User: The target is a GGDEF domain-containing protein from Stomatobaculum, possibly just one domain of it, and the design is an 85-residue minibinder.

Target sequence: MRRAAHADAFLKVKNRNAMEAHRRALMKRNAPRSVGVVYLDLNGLKQTNDRYGHKAGDRLLQRAVNFFAAYFPREHIYRAGGDEFVILESGLQEASFSARVRNLRKALKAHTAPQAAMGAAWRAREGLIQEALDEADAEMYRDKNGAGRFRGTKKQKQI

Starting binder: MKFELSEVSPEEKIKELEEIAEEDPELKEDAEELIEYFKEPFELYKSGKMTEEDFIFYFIQSGDGEGFKKVVDEVFKRLEKKKSQ

Modelled complex:
Amino acid sequence: MRRAAHADAFLKVKNRNAMEAHRRALMKRNAPRSVGVVYLDLNGLKQTNDRYGHKAGDRLLQRAVNFFAAYFPREHIYRAGGDEFVILESGLQEASFSARVRNLRKALKAHTAPQAAMGAAWRAREGLIQEALDEADAEMYRDKNGAGRFRGTKKQKQI
Amino acid sequence: MKFELSEVSPEEKIKELEEIAEEDPELKEDAEELIEYFKEPFELYKSGKMTEEDFIFYFIQSGDGEGFKKVVDEVFKRLEKKKSQ
Repeated sequence: MRRAAHADAFLKVKNRNAMEAHRRALMKRNAPRSVGVVYLDLNGLKQTNDRYGHKAGDRLLQRAVNFFAAYFPREHIYRAGGDEFVILESGLQEASFSARVRNLRKALKAHTAPQAAMGAAWRAREGLIQEALDEADAEMYRDKNGAGRFRGTKKQKQI
Repeated sequence: MKFELSEVSPEEKIKELEEIAEEDPELKEDAEELIEYFKEPFELYKSGKMTEEDFIFYFIQSGDGEGFKKVVDEVFKRLEKKKSQ
């Protein structure tokens, strides 16, 4: 497990406990205010740590968070796991949220961008946050496993 | 075994892929695909539009997928052998 204090010092994002507390507060309040969710899963963190050490893995994480922060406020980014990030937006209109999602998704296709799988969802009420999380997670999972993402045609079966 | 980030150049990584494509029938097609995939990133690196560090991370991140994991692992395996010589 990476040291959370070291990663947080350079990442300047909230942790999983903060994300869960926020989620529960939104579900309880259930205000008529939107919620948008982006799930992100960073490729290659374990491999980076194994080949280059944990300092290199920290640099990869910082590179990724700095990249995401160009599209969503850093204070809305949560590290949900070692290589997993969640962005929670409250009050954005669907069109505004969708535009930021499209911009981030397009940017992640560039060879100069970090490689990450992504999913997103929006709901008109904050009490529907769990539905948004589940939908965004499912889309991210499909993106991670190559559905609709080009990485070349597989030439042989995985054994 | 661990490498420093700048210890092995992008050029050396591409060379290893080319050697794998010539020498390893099991990995040949995947190595050739990865070489093709990396033509543009390598040109961006050579022109200064992509830093060496960005290339290094992009390369190792590419090995996190089922299609390229074995090839990228083989690159590092070969580099480890050369380092110990």

What does the site look like?

Reply: It consists mostly of helices and loops. The binder's third helix lies across the target's T48, Y52, R59, L60 and R63, with the target's R51 on one flank and its H111 and Q115 on the other. All structures and binding changes here are computed predictions, not laboratory measurements. Each mutant is compared with the parent, the best design so far.

User: What do the binder substitutions F3Y and F68M do?

Reply: Predicted binding is much weaker. Both sit in loops: Y3 keeps phenylalanine's contacts with the target's R51 and Y52, and M68 newly reaches the target's F150. The binder's I60 and E80 lose contacts with the target's R51, but these modest changes do not clearly explain the drop.

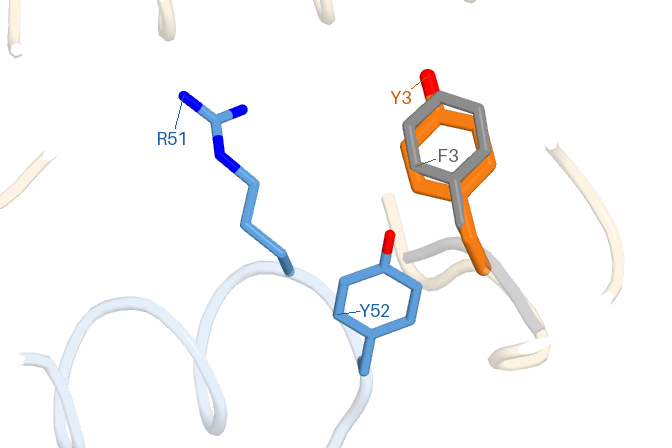
F3Y, with the old side chain in gray, the new one in orange, and the target's R51 and Y52 in blue. Only one of the repeated predictions is pictured each time, with dashes for its possible hydrogen bonds; some don't hold up in repeat predictions, and the text doesn't count them.

User: What about E53R with F76N?

Reply: Computed binding goes down sharply, and the mutant cannot be placed reliably. In the parent, E53 on helix 3 forms a salt bridge with the target's R59, and F76 on helix 4 rests against the target's R51 and Y52. Charge repulsion and lost aromatic packing are both plausible causes.

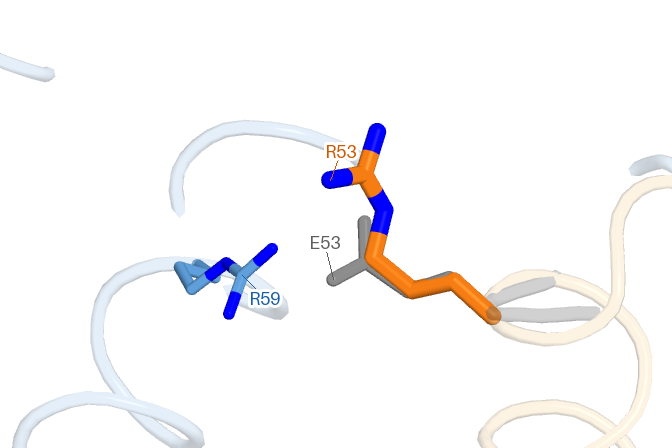
E53R beside the target's R59, with the mutant laid onto the parent's pose.

User: And F42L, G65E and K81E?

Reply: This mutant is predicted to bind more weakly. Binder positions 42 and 81 make no lasting target contact before or after, while the new loop glutamate only grazes the target's N43 and R149. Replacing a flexible glycine may disturb the adjoining helix, where I60 and Q61 lose some packing.

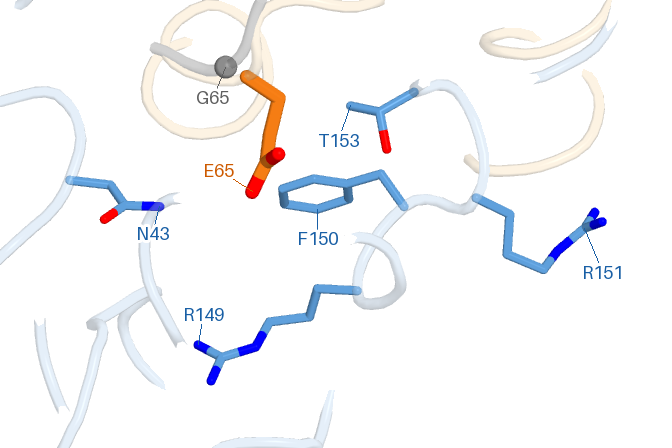
G65E near the target's N43, R149, F150 and R151.

User: How do E4Q, L5Q and I60L fare?

Reply: Together they are predicted to be strongly deleterious. L5 lies against the target's Y52, A56 and R59, whereas neither new glutamine holds a contact, and nearby K2 and F3 lose their hydrogen bonds to the target. On helix 3, the new leucine keeps the target's Y52 but trades Q47 and R51 for T48. Either region could be responsible.

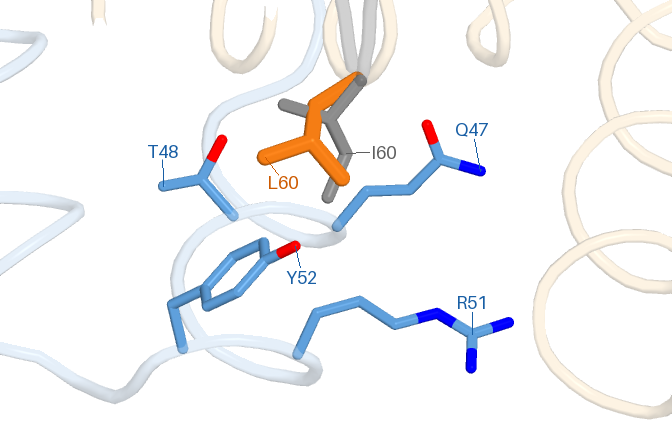
I60L among the target's Q47, T48, R51 and Y52.

User: What happens with L5H and E53F?

Reply: Predicted binding is far weaker. H5 loses leucine's contacts, and the binder's K2 and F3 again give up their hydrogen bonds. F53 still touches the target's R59 but cannot form a salt bridge. Leucine at position 5 may help hold the N-terminal loop in place.

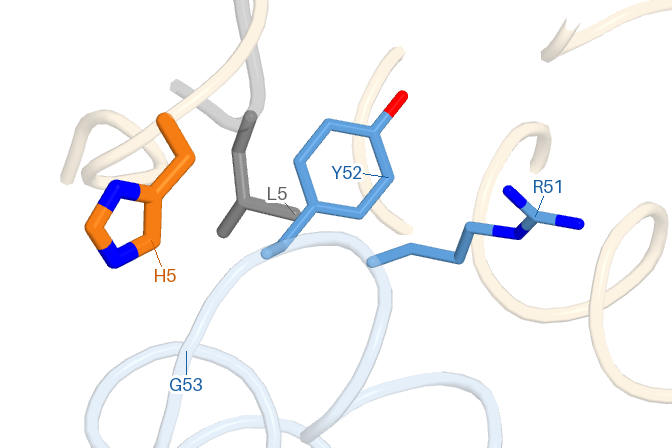
L5H near the target's R51, Y52 and G53, with the parent laid onto the new pose.

User: And E40S with P41E?

Reply: Computed binding falls a long way. Both original residues, on helix 2, lean on the target's H111; E41 still does, but S40 does not. The binder's M50 also leaves the target's T112, and E80 loses its salt bridge to the target's R51, suggesting a poorer fit on both flanks.

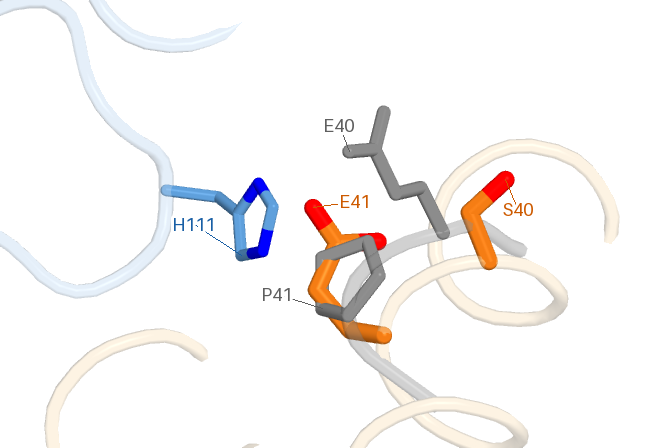
P41E and E40S beside the target's H111.

User: What do M1E and I60H give?

Reply: The mutant is predicted to bind much more weakly. Position 1 has little contact to lose. I60, however, touches the target's Q47, R51 and Y52, and histidine retains only Y52. The binder shifts and its F3 loses contact, perhaps because a polar ring fits poorly in isoleucine's space.

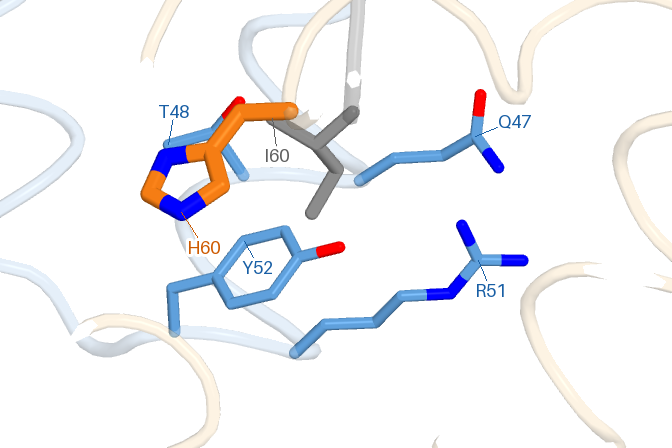
I60H with the target's Q47, T48, R51 and Y52.

User: How about F3M, E40M and Y58F?

Reply: The combination is predicted to be highly deleterious, and the contacts do not explain why. All three positions keep their partners. F58 on helix 3 still meets the target's H111 and Q115, and its hydrogen bond to Q115 survives because it uses the binder's backbone.

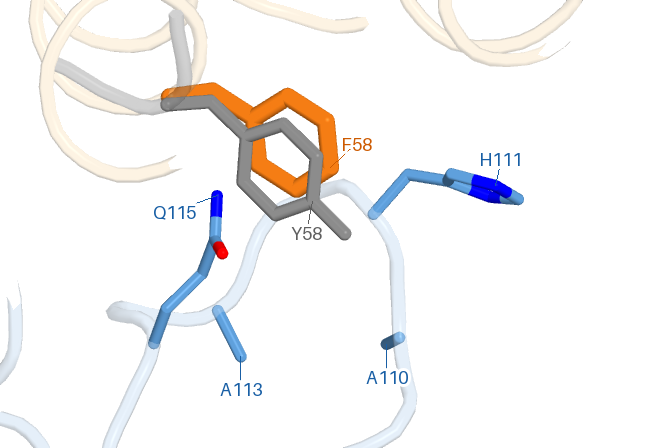
Y58F beside the target's A110, H111, A113 and Q115.

User: What about K46E, F57L and D64N?

Reply: Computed binding drops steeply, and no dependable arrangement emerges. In the parent, K46 has no stable contact, F57 nestles among the target's T48, R59, L60 and R63, and loop residue D64 hydrogen-bonds to the target's G44 and Q47. Leucine may underfill the ring's space, and neutral asparagine may alter those bonds.

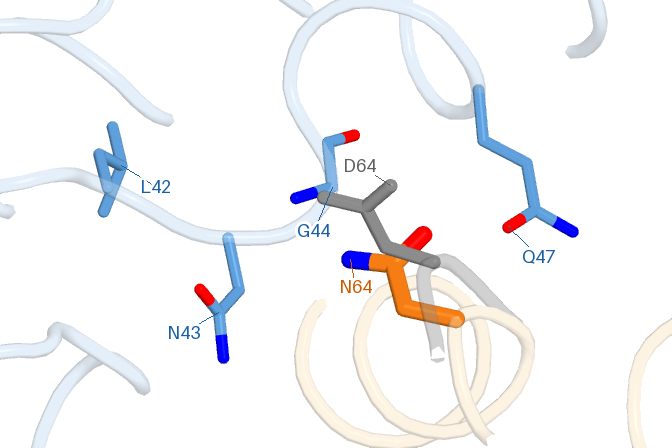
D64N near the target's L42, N43, G44 and Q47.

User: And L5W with F57I?

Reply: Predicted binding is much weaker, with the binder's placement too uncertain to read contacts. Isoleucine, like leucine, lacks the broad aromatic face that F57 offers the target, while tryptophan may be too bulky for L5's spot beside the target's Y52.

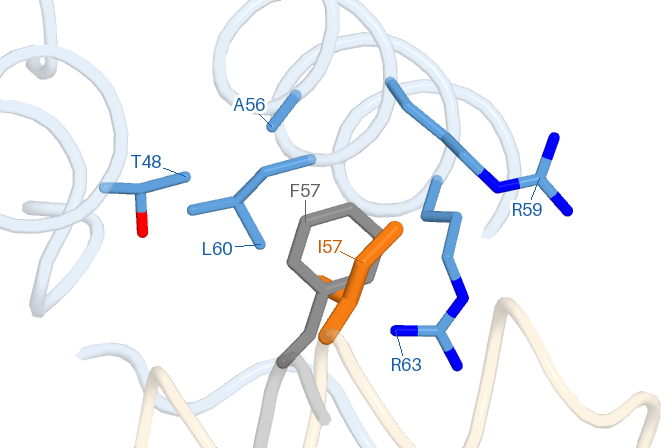
F57I among the target's T48, A56, R59, L60 and R63.

User: What comes of E40Q, I60Y and F68D?

Reply: They are predicted to weaken binding greatly. Q40 stays against the target's H111, D68 gains a salt bridge to its R151, and Y60 reaches its T48 and A56 while leaving R51. The binder shifts, however, and its F3 comes away from the target. The large ring may force that move, and new contacts need not make up for it.

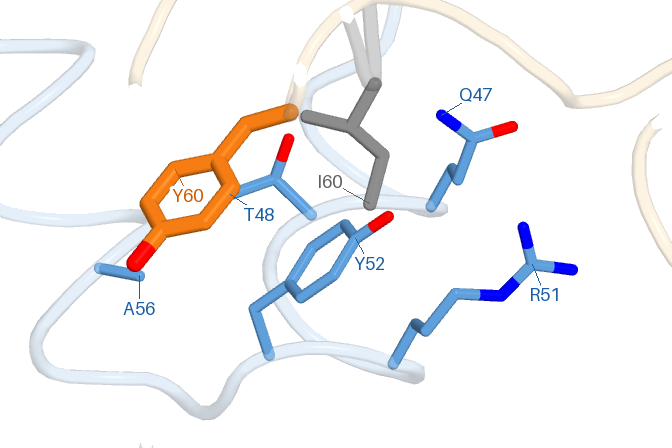
I60Y with the target's Q47, T48, R51, Y52 and A56.

User: How do E40M and M50A fare?

Reply: This mutant is predicted to bind more tightly and becomes the parent. M40 keeps glutamate's contact with the target's H111, while the smaller loop residue A50 leaves H111 and only brushes the target's T112. Elsewhere, the binder's K13 gains a hydrogen bond to the target's Y52, and E53 adds packing against the target's R59. Less bulk at position 50 may let the binder settle. E40M also appears in a mutant with much weaker predicted binding, so it is no guarantee by itself.

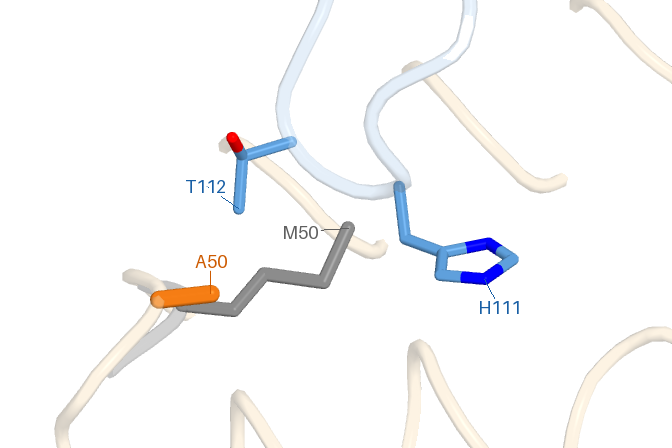
M50A beside the target's H111 and T112.

User: What about S62Y, G67Y and F76W?

Reply: Computed binding goes down sharply from the new parent. Y62 exchanges serine's hydrogen bond to the target's Q115 for contact with its F150, loop residue Y67 reaches its R151, and W76 keeps phenylalanine's partners. The binder's K13 and Y58 also lose hydrogen bonds, so the added bulk may cost more in polar contacts than it gains in packing.

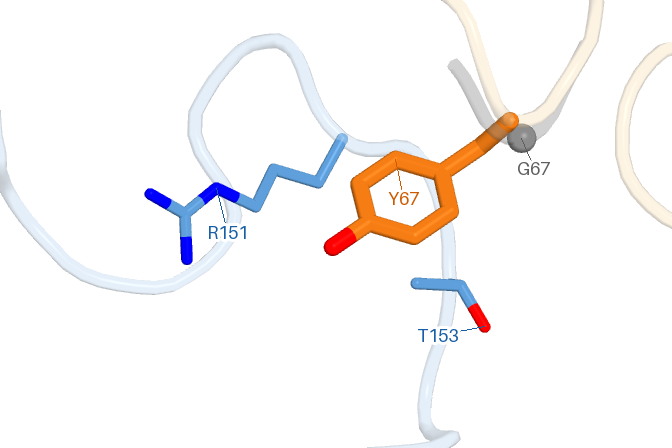
G67Y near the target's R151 and T153, with the parent laid onto the new pose.

User: And L34M, F57Y and I60V?

Reply: Predicted binding is stronger, and all three substitutions pass into the parent. Position 34 on helix 2 has no lasting contact either way. Y57 preserves the ring's packing and adds the target's A56, including a hydrogen bond to its backbone. V60, smaller but still beta-branched, retains isoleucine's partners and adds the target's T48. The target's Q47 now hydrogen-bonds to the binder's G63 instead of D64. Positions 57 and 60 are the likeliest contributors, though their effects cannot be separated.

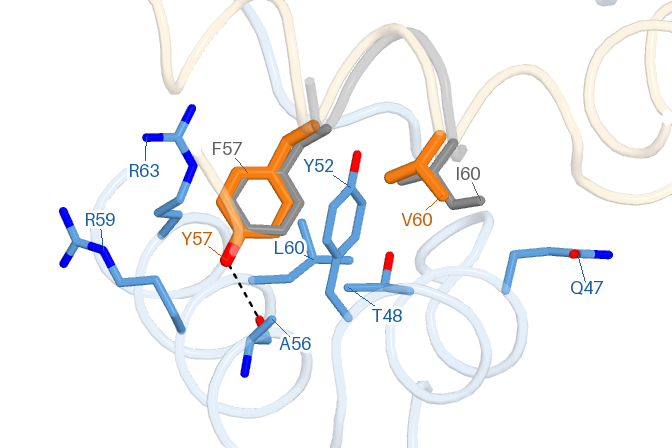
F57Y and I60V among the target's Q47, T48, Y52, A56, R59, L60 and R63.

User: What do K2E, Q61R and E80K do?

Reply: They are predicted to be strongly deleterious, leaving no trustworthy model of the complex. The parent's K2 hydrogen-bonds to the target's backbone at D50, and its Q61 does so at N43 and Q115. Arginine may not fit that niche, while E2 and K80 could meet like charges at the target's D50 and R51, respectively.

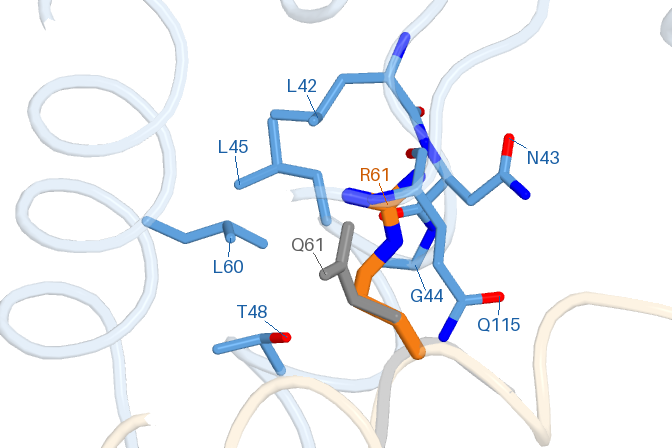
Q61R near the target's N43, L60 and Q115, with the mutant laid onto the parent's pose.

User: Which design is best overall?

Reply: The one carrying L34M, E40M, M50A, F57Y and I60V. It is predicted to bind more tightly than the starting binder, and its interface is modelled with confidence.

Final binder: MKFELSEVSPEEKIKELEEIAEEDPELKEDAEEMIEYFKMPFELYKSGKATEEDFIYYFVQSGDGEGFKKVVDEVFKRLEKKKSQ

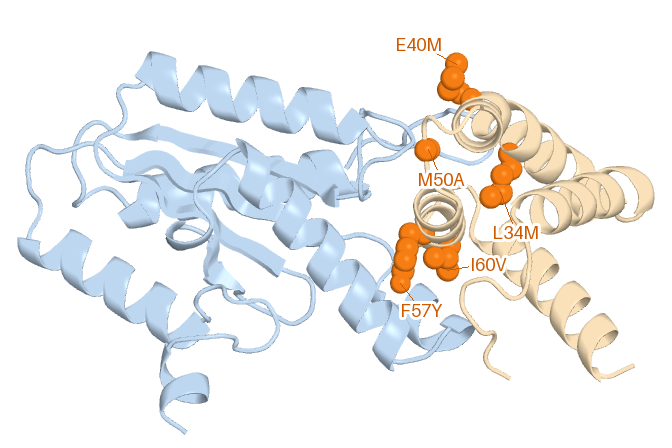
The final complex, with the target in pale blue, the binder in pale orange, and side chains that differ from the start as orange spheres.

User: So what does this target want from a binder?

Reply: Every mutant combines substitutions, so preferences at single positions are inferences. The predictions favor an interface centered on helix 3, with an aromatic ring at binder position 57, where tyrosine can bond to the target's A56 backbone, and a compact, beta-branched residue at 60 against the target's Q47, T48, R51 and Y52. Beside these, the binder's polar Q61, S62 and D64 supply hydrogen bonds, and its acidic E53, D54 and D73 pair with the target's R59, R63 and R51.

On the flanks, the predictions favor hydrophobic F3, L5, I56 and F76 around the target's Y52, and M40, P41 and Y58 against the target's H111, together with a small residue at binder position 50. They disfavor mutants with aliphatic residues at 57, leucine or rings at 60, polar or oversized residues at 5, no acid at 53, or bulky replacements at 61 and 62.